Designing a nanobody against an AlpA family phage regulatory protein

The target is an AlpA family phage regulatory protein from Pseudomonadota: MVSPLLRRPKVQSASGLSRSTLYLRISQGLWTKPVSLGGRSVAWPESEIMALNAARIAGLPNDEVRLLVKQLEAARSQIAKGVSSNEKAKL

The starting nanobody, numbered sequentially along its chain: QVQLVESGGGLVQPGGSLRLSCAASGFTFSNYAMNWYRQVPGQGLEWVTSILPSGFTIYADSVKGRFTVSRDNPKSTVSLQMNSLKPEDTGVYYCMAEGSGPDGEEHWGQGTQVTVSS

Backbone model:
Amino acid sequence: MVSPLLRRPKVQSASGLSRSTLYLRISQGLWTKPVSLGGRSVAWPESEIMALNAARIAGLPNDEVRLLVKQLEAARSQIAKGVSSNEKAKL
Amino acid sequence: QVQLVESGGGLVQPGGSLRLSCAASGFTFSNYAMNWYRQVPGQGLEWVTSILPSGFTIYADSVKGRFTVSRDNPKSTVSLQMNSLKPEDTGVYYCMAEGSGPDGEEHWGQGTQVTVSS
């Protein structure tokens, strides 16, 4: 089954976060940014909510949660930074 | 000083298995997230899987249930067990170490070729 997109009230219910806490965590890099549905509408993939909940249950430190968030957002596009074996010392 | 060396690539038939390994040196391995990426012919780099310092794993949907990432911190290695391989898994597989510090440094290996073909 394809992971559904959840609007903010469902994200709050699934995560246990208040509205203000959710957006504070987004600003801190501790929750993924919403996906645009067009117009002013936004949502989050349910799979990301489940991964972030699992990380909290496992007690991951904030630095690891930020790495998880970075990877979850990267997975959305399947486009990684163009890094290869020819990346050398940057000036 | 920092080195990442991938190994274990090769030619395998569809449905087969390979185990990739990435040996790390020159940094405190246990503090880094370790990532596998692949360069698929005709496509850009594609994220495959990550394993965080704590051992927490995440997988791209295309490989869930078939690939398993693991790390051995005492040996400074990360491994990727690839089962039920498909022609679409063909590519150059890169290991990447990612730090969470202010620099956000990324260290990349040179890659190992995986070819899935009959």
């Amino acid at each position: 089954m394809v992971s559904p997109l959840l609007r903010r009230p469902k994200v709050q219910s699934a995560s246990g976060l208040s509205r203000s806490t959710l957006y504070l965590r987004i600003s801190q890099g501790l929750w993924t940014k919403p996906v645009s549905l067009g117009g002013r509408s936004v949502a989050w993939p349910e799979s990301e909510i489940m991964a972030l909940n699992a990380a909290r249950i496992a007690g991951l430190p904030n630095d690891e949660v930020r790495l998880l968030v970075k990877q979850l957002e990267a997975a959305r596009s399947q486009i990684a930074k163009g890094v290869s074996s020819n990346e050398k010392a940057k000036l | 000083q920092v080195q990442l060396v991938e190994s274990g690539g090769g030619l395998v038939q569809p449905g087969g298995s390979l185990r990739l390994s990435c040996a790390a040196s020159g940094f405190t391995f246990s503090n880094y997230a370790m990532n596998w990426y692949r360069q698929v012919p005709g496509q850009g780099l594609e994220w495959v899987t990550s394993i965080l310092p704590s051992g927490f794993t995440i997988y791209a949907d295309s490989v869930k249930g078939r690939f398993t990432v693991s790390r051995d911190n005492p040996k400074s290695t990360v491994s990727l067990q690839m089962n039920s391989l498909k022609p679409e898994d063909t590519g150059v597989y890169y290991c990447m170490a990612e730090g969470s510090g202010p620099d956000g440094e990324e260290h990349w290996g040179q890659g190992t070729q995986v070819t899935v073909s009959s």

Every structure and binding outcome here is a prediction, with nothing measured in the lab.

What does F56L, in the binder's CDR2, do to the starting design, our initial reference? Prediction: It diminishes binding. F56 lies against the target's A54, A55, L60 and L68, a hydrophobic patch, and with leucine the binder has no reliable placement. The smaller side chain probably covers too little of that surface.

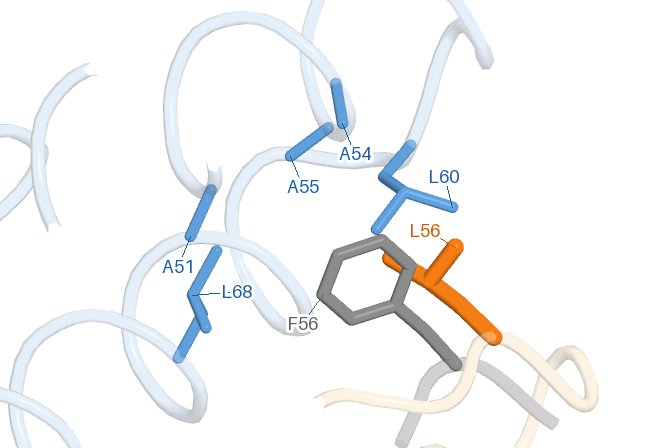
F56L near target A51, A54, A55, L60 and L68, with the old side chain gray, the new one orange and target residues blue. Here and below, any dashes link polar atoms that lie close in one sampled model; the discussion ignores those that don't recur across predictions.

How does L52A, in the same loop, compare? Prediction: Binding weakens. L52 rests against the target's E64, whereas the alanine candidate cannot be positioned with confidence. A lone methyl group likely leaves a gap.

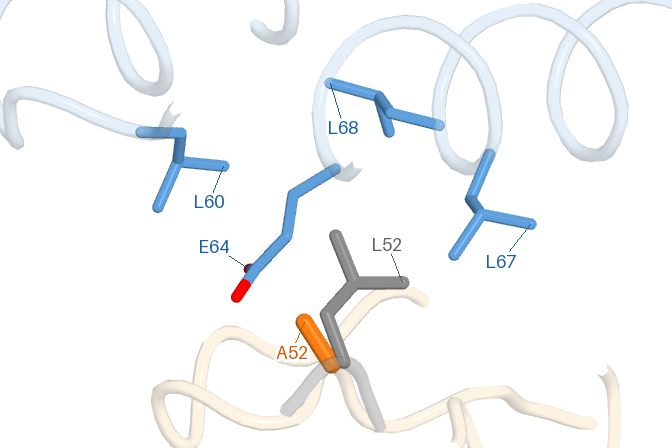
L52A laid onto the reference pose, with target L60, E64, L67 and L68.

What happens with F56I? Prediction: This change diminishes binding. The ring's contacts with the target's hydrophobic patch give way to an uncertain pose. Isoleucine is as greasy as leucine, so hydrophobicity alone seems insufficient here.

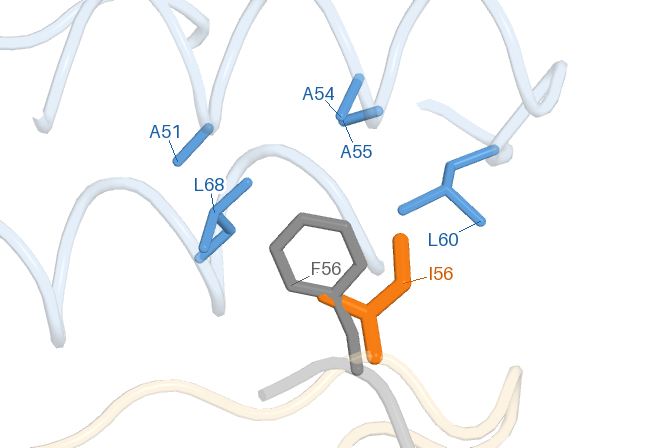
F56I beside target A51, A54, A55, L60 and L68.

And N35S, in CDR1? Prediction: It boosts binding. N35 only grazes the target's Q71, while S35 hydrogen-bonds to it. The binder's S50 also gains a hydrogen bond and close contact with Q71, and its I58 reaches target L72. The benefit may come from this wider settling of the interface as much as from serine itself. N35S becomes the reference.

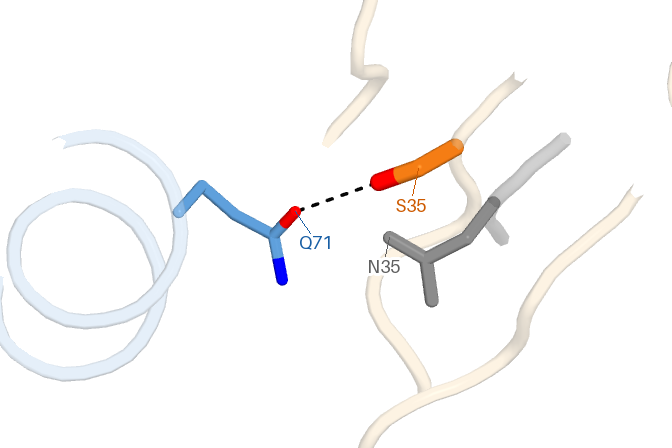
N35S and target Q71.

What does S50R do in CDR2? Prediction: Affinity falls. Like serine, arginine touches and hydrogen-bonds to the target's Q71, and it adds a bond to the backbone of target L67. But the pose shifts. The binder's W47 picks up Q71 and a backbone hydrogen bond with Q78, while S35 loses Q71, L52 loses L67 and I58 loses L72. The long side chain apparently disrupts more than it adds.

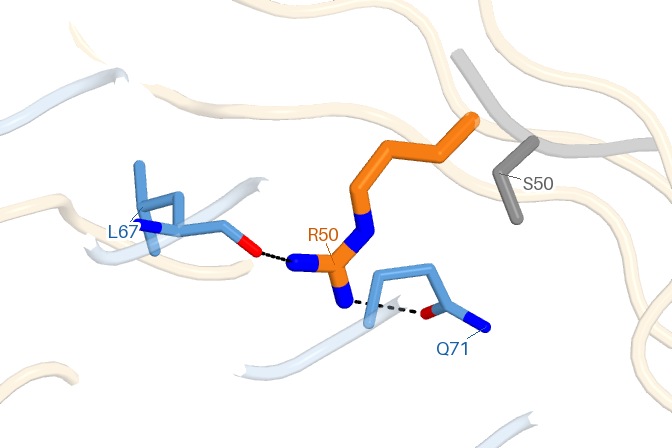
S50R with target L67 and Q71.

How does P53S, also in CDR2, fare? Prediction: It sharply diminishes binding. Proline nestles against the target's E64 and L67, and serine leaves the binding mode unresolved. Proline offers both a nonpolar ring and a stiff backbone, and losing either could be responsible.

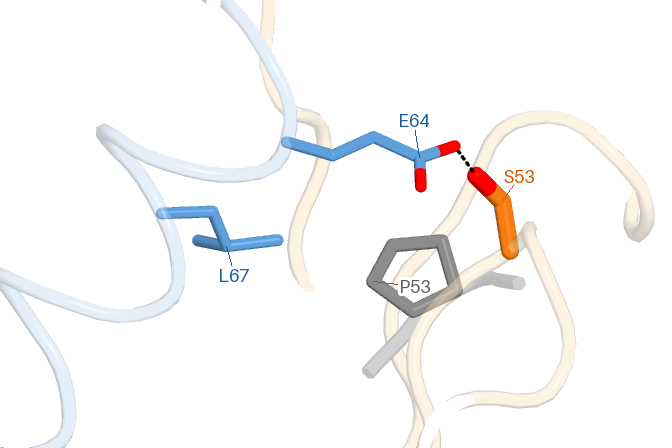
P53S with target E64 and L67.

What about F56L now that the reference carries N35S? Prediction: Binding drops steeply. F56 still covers the target's A54, A55, L60 and L68, and leucine again yields no dependable pose. The improved fit around Q71 does not seem to make the ring dispensable.

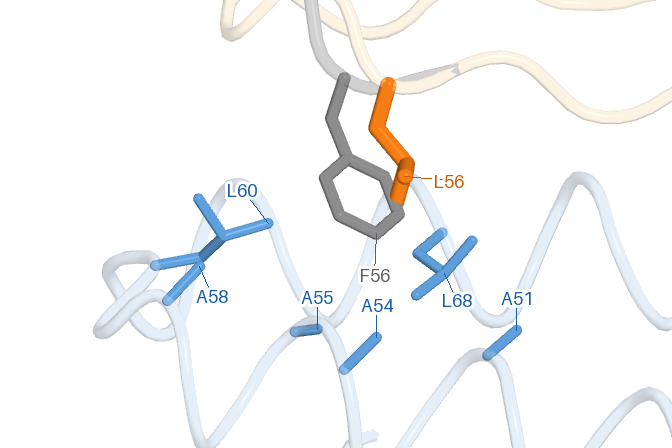
F56L among target A51, A54, A55, A58, L60 and L68.

What comes of M96N, at the base of CDR3? Prediction: The change boosts binding. M96 merely brushes the target's Q71, and N96 has no lasting contact with the target, so the contacts do not explain the gain. The reference is now N35S+M96N.

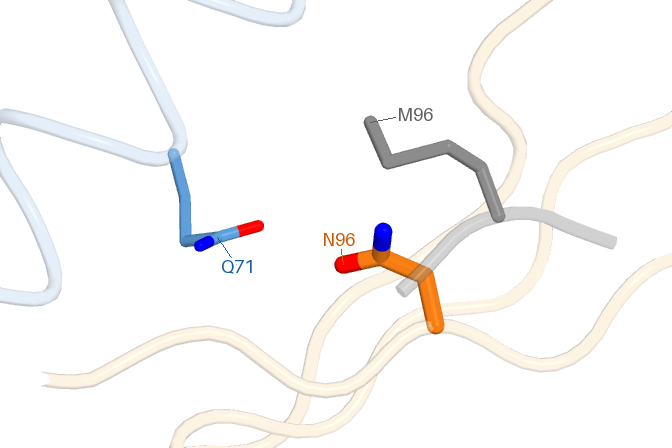
M96N and target Q71.

How does S54G, in CDR2, affect the design? Prediction: It lowers affinity. S54 holds the target's E64 through both backbone and side-chain hydrogen bonding, and glycine keeps only the backbone part. The binder's F56 also slips away from target A58. A hydroxyl is a good partner for a carboxylate, and it may help steady the loop too.

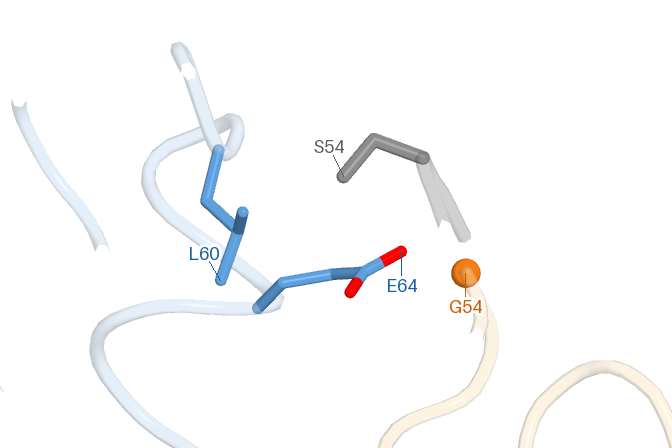
S54G with target L60 and E64.

What is the effect of F56E? Prediction: Binding is greatly diminished. In this reference, F56 spans the target's A54, A55, A58, L60 and L68, but the glutamate candidate has no trustworthy placement. Burying a charge against alanines and leucines is probably costly, on top of losing the ring.

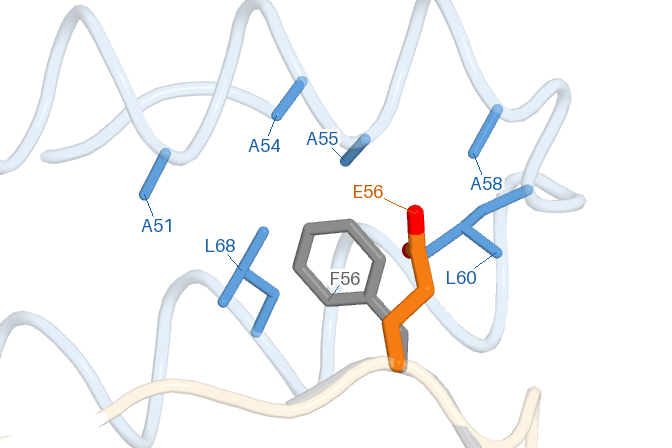
F56E laid onto the reference pose, with target A51, A54, A55, A58, L60 and L68.

And F56M? Prediction: It diminishes binding. Methionine keeps the target's L68 and reaches A51, while the binder's I58 gains contact with Q71, but position 56 gives up A54, A55, A58 and L60. Together, the substitutions here suggest that a broad, flat ring fits this patch better than an aliphatic or charged chain.

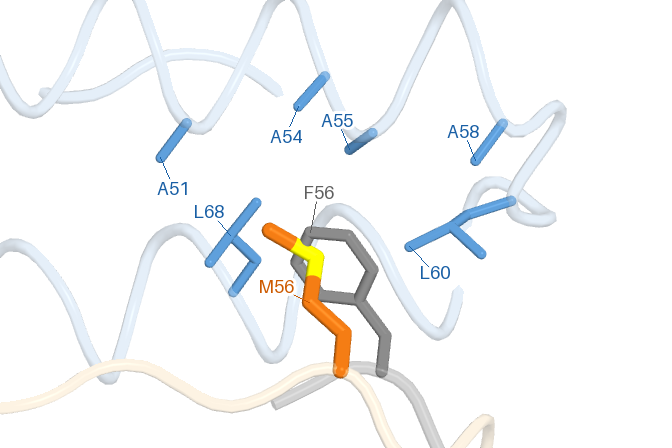
F56M among target A51, A54, A55, A58, L60 and L68.

Where does I58W, in CDR2, leave the design? Prediction: Binding is weaker. Tryptophan retains isoleucine's contacts with the target's L68 and L72 and extends to A51. Elsewhere, the binder's S50 loses its packing against Q71 and L52 parts from L67. The extra bulk may prop neighbouring surfaces apart.

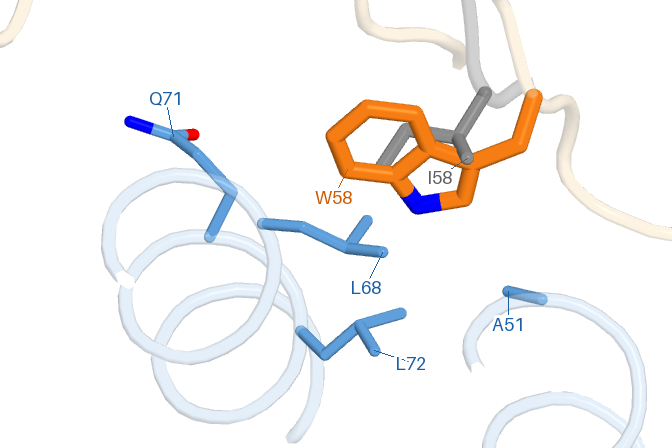
I58W with target A51, L68, Q71 and L72.

What does E98L do in CDR3? Prediction: It boosts binding by a large margin. E98 lies against the target's K70 and hydrogen-bonds to Q71, although its salt bridge to K70 from the starting design is already gone. L98 presses against both residues, and the binder's framework Y37 gains a hydrogen bond to Q71. Lysine and glutamine have nonpolar stems, which leucine can plausibly cover without the cost of stripping water from a charge. The reference becomes N35S+M96N+E98L.

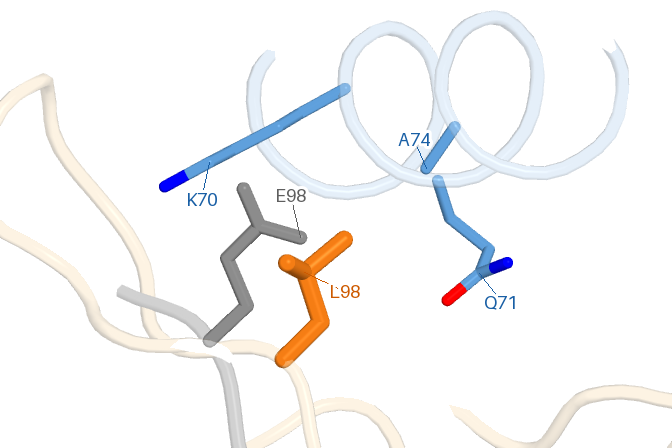
E98L with target K70, Q71 and A74.

How about S100N, further along CDR3? Prediction: Binding is essentially unchanged. Serine touches the target's L67, whereas asparagine hydrogen-bonds to K70. The exchange appears to be an even one, and the reference keeps S100.

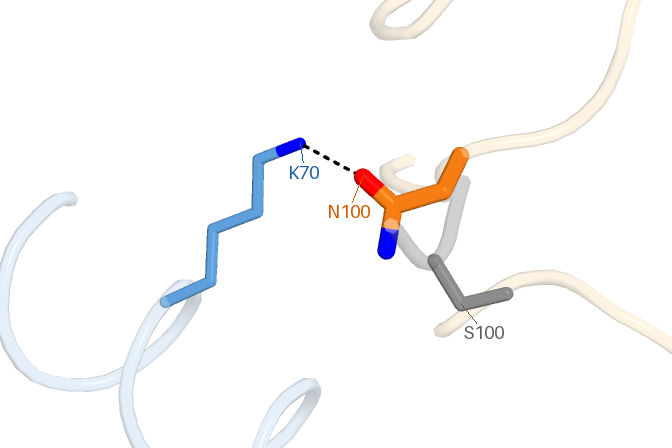
S100N and target K70, with the old binder laid onto the new pose.

What follows from S35N, which restores the original CDR1 residue? Prediction: Affinity stays about level. Asparagine now hydrogen-bonds to the target's Q71, as serine does, and also lies snugly against it, while the binder's S50 loses its packing there. Either residue seems able to serve in this setting, so serine's earlier advantage may depend on its neighbours. S35 stays.

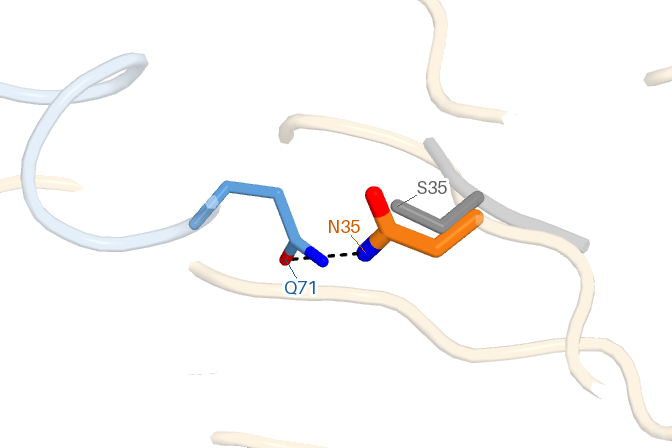
S35N and target Q71.

What does N31D, also in CDR1, bring? Prediction: It makes no appreciable difference to binding. Both side chains only skim the target's L67, so the added charge probably sits too far out to matter. The reference keeps N31.

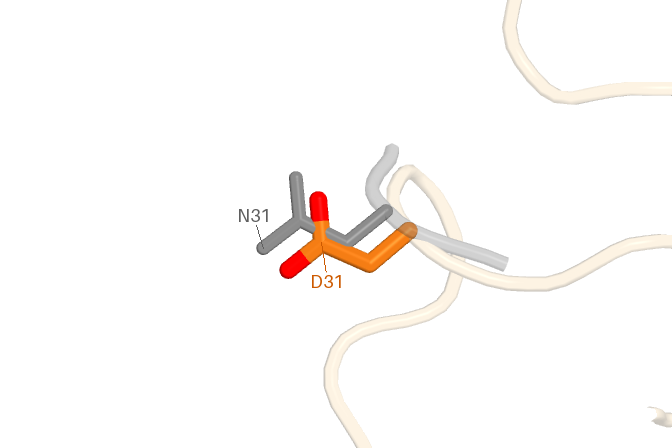
N31D, with no target residue close enough to be drawn.

The best design overall is N35S+M96N+E98L, which has a confidently modelled interface and is predicted to bind far better than the start: QVQLVESGGGLVQPGGSLRLSCAASGFTFSNYAMSWYRQVPGQGLEWVTSILPSGFTIYADSVKGRFTVSRDNPKSTVSLQMNSLKPEDTGVYYCNALGSGPDGEEHWGQGTQVTVSS

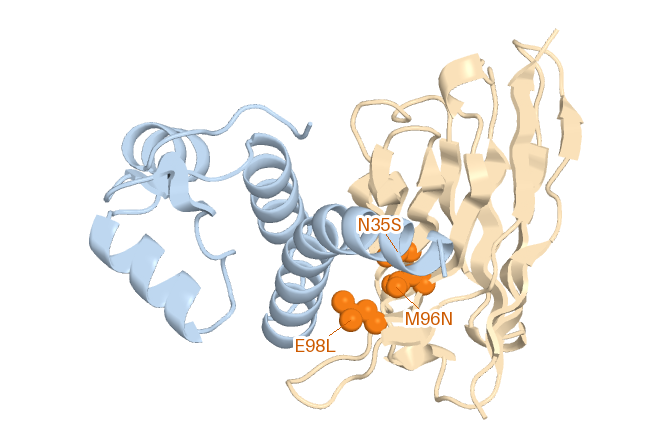
The whole final complex, target pale blue and binder pale orange, with side chains that differ from the start as orange spheres.

On this largely helical site, the predictions favor keeping CDR2 as it began. That means phenylalanine at 56 over the target's A54, A55, A58 and L60, leucine at 52 and proline at 53 against the stretch from E64 to L68, a serine hydroxyl at 54 for E64, and isoleucine at 58 against L68.

Around the target's Q71, they favor a small residue at binder position 50 and hydrogen bonds from Y37 and from serine or asparagine at 35. Leucine at 98, covering K70 and Q71, gives the largest predicted gain, and asparagine is preferred to methionine at 96 for reasons that remain unclear. The model also shows the CDR3 backbone bonding to target K70, binder E106 pairing with K81, and framework W47 and W108 resting on A75 and Q78, though no candidate tests these directly. Positions 31 and 100 tolerate the polar swaps tried.

The changes to avoid, by these predictions, are replacing the ring at 56 with an aliphatic or charged chain, trimming 52 or 54, removing the proline at 53, and adding bulk at 50 or 58, where new contacts come at the expense of existing ones.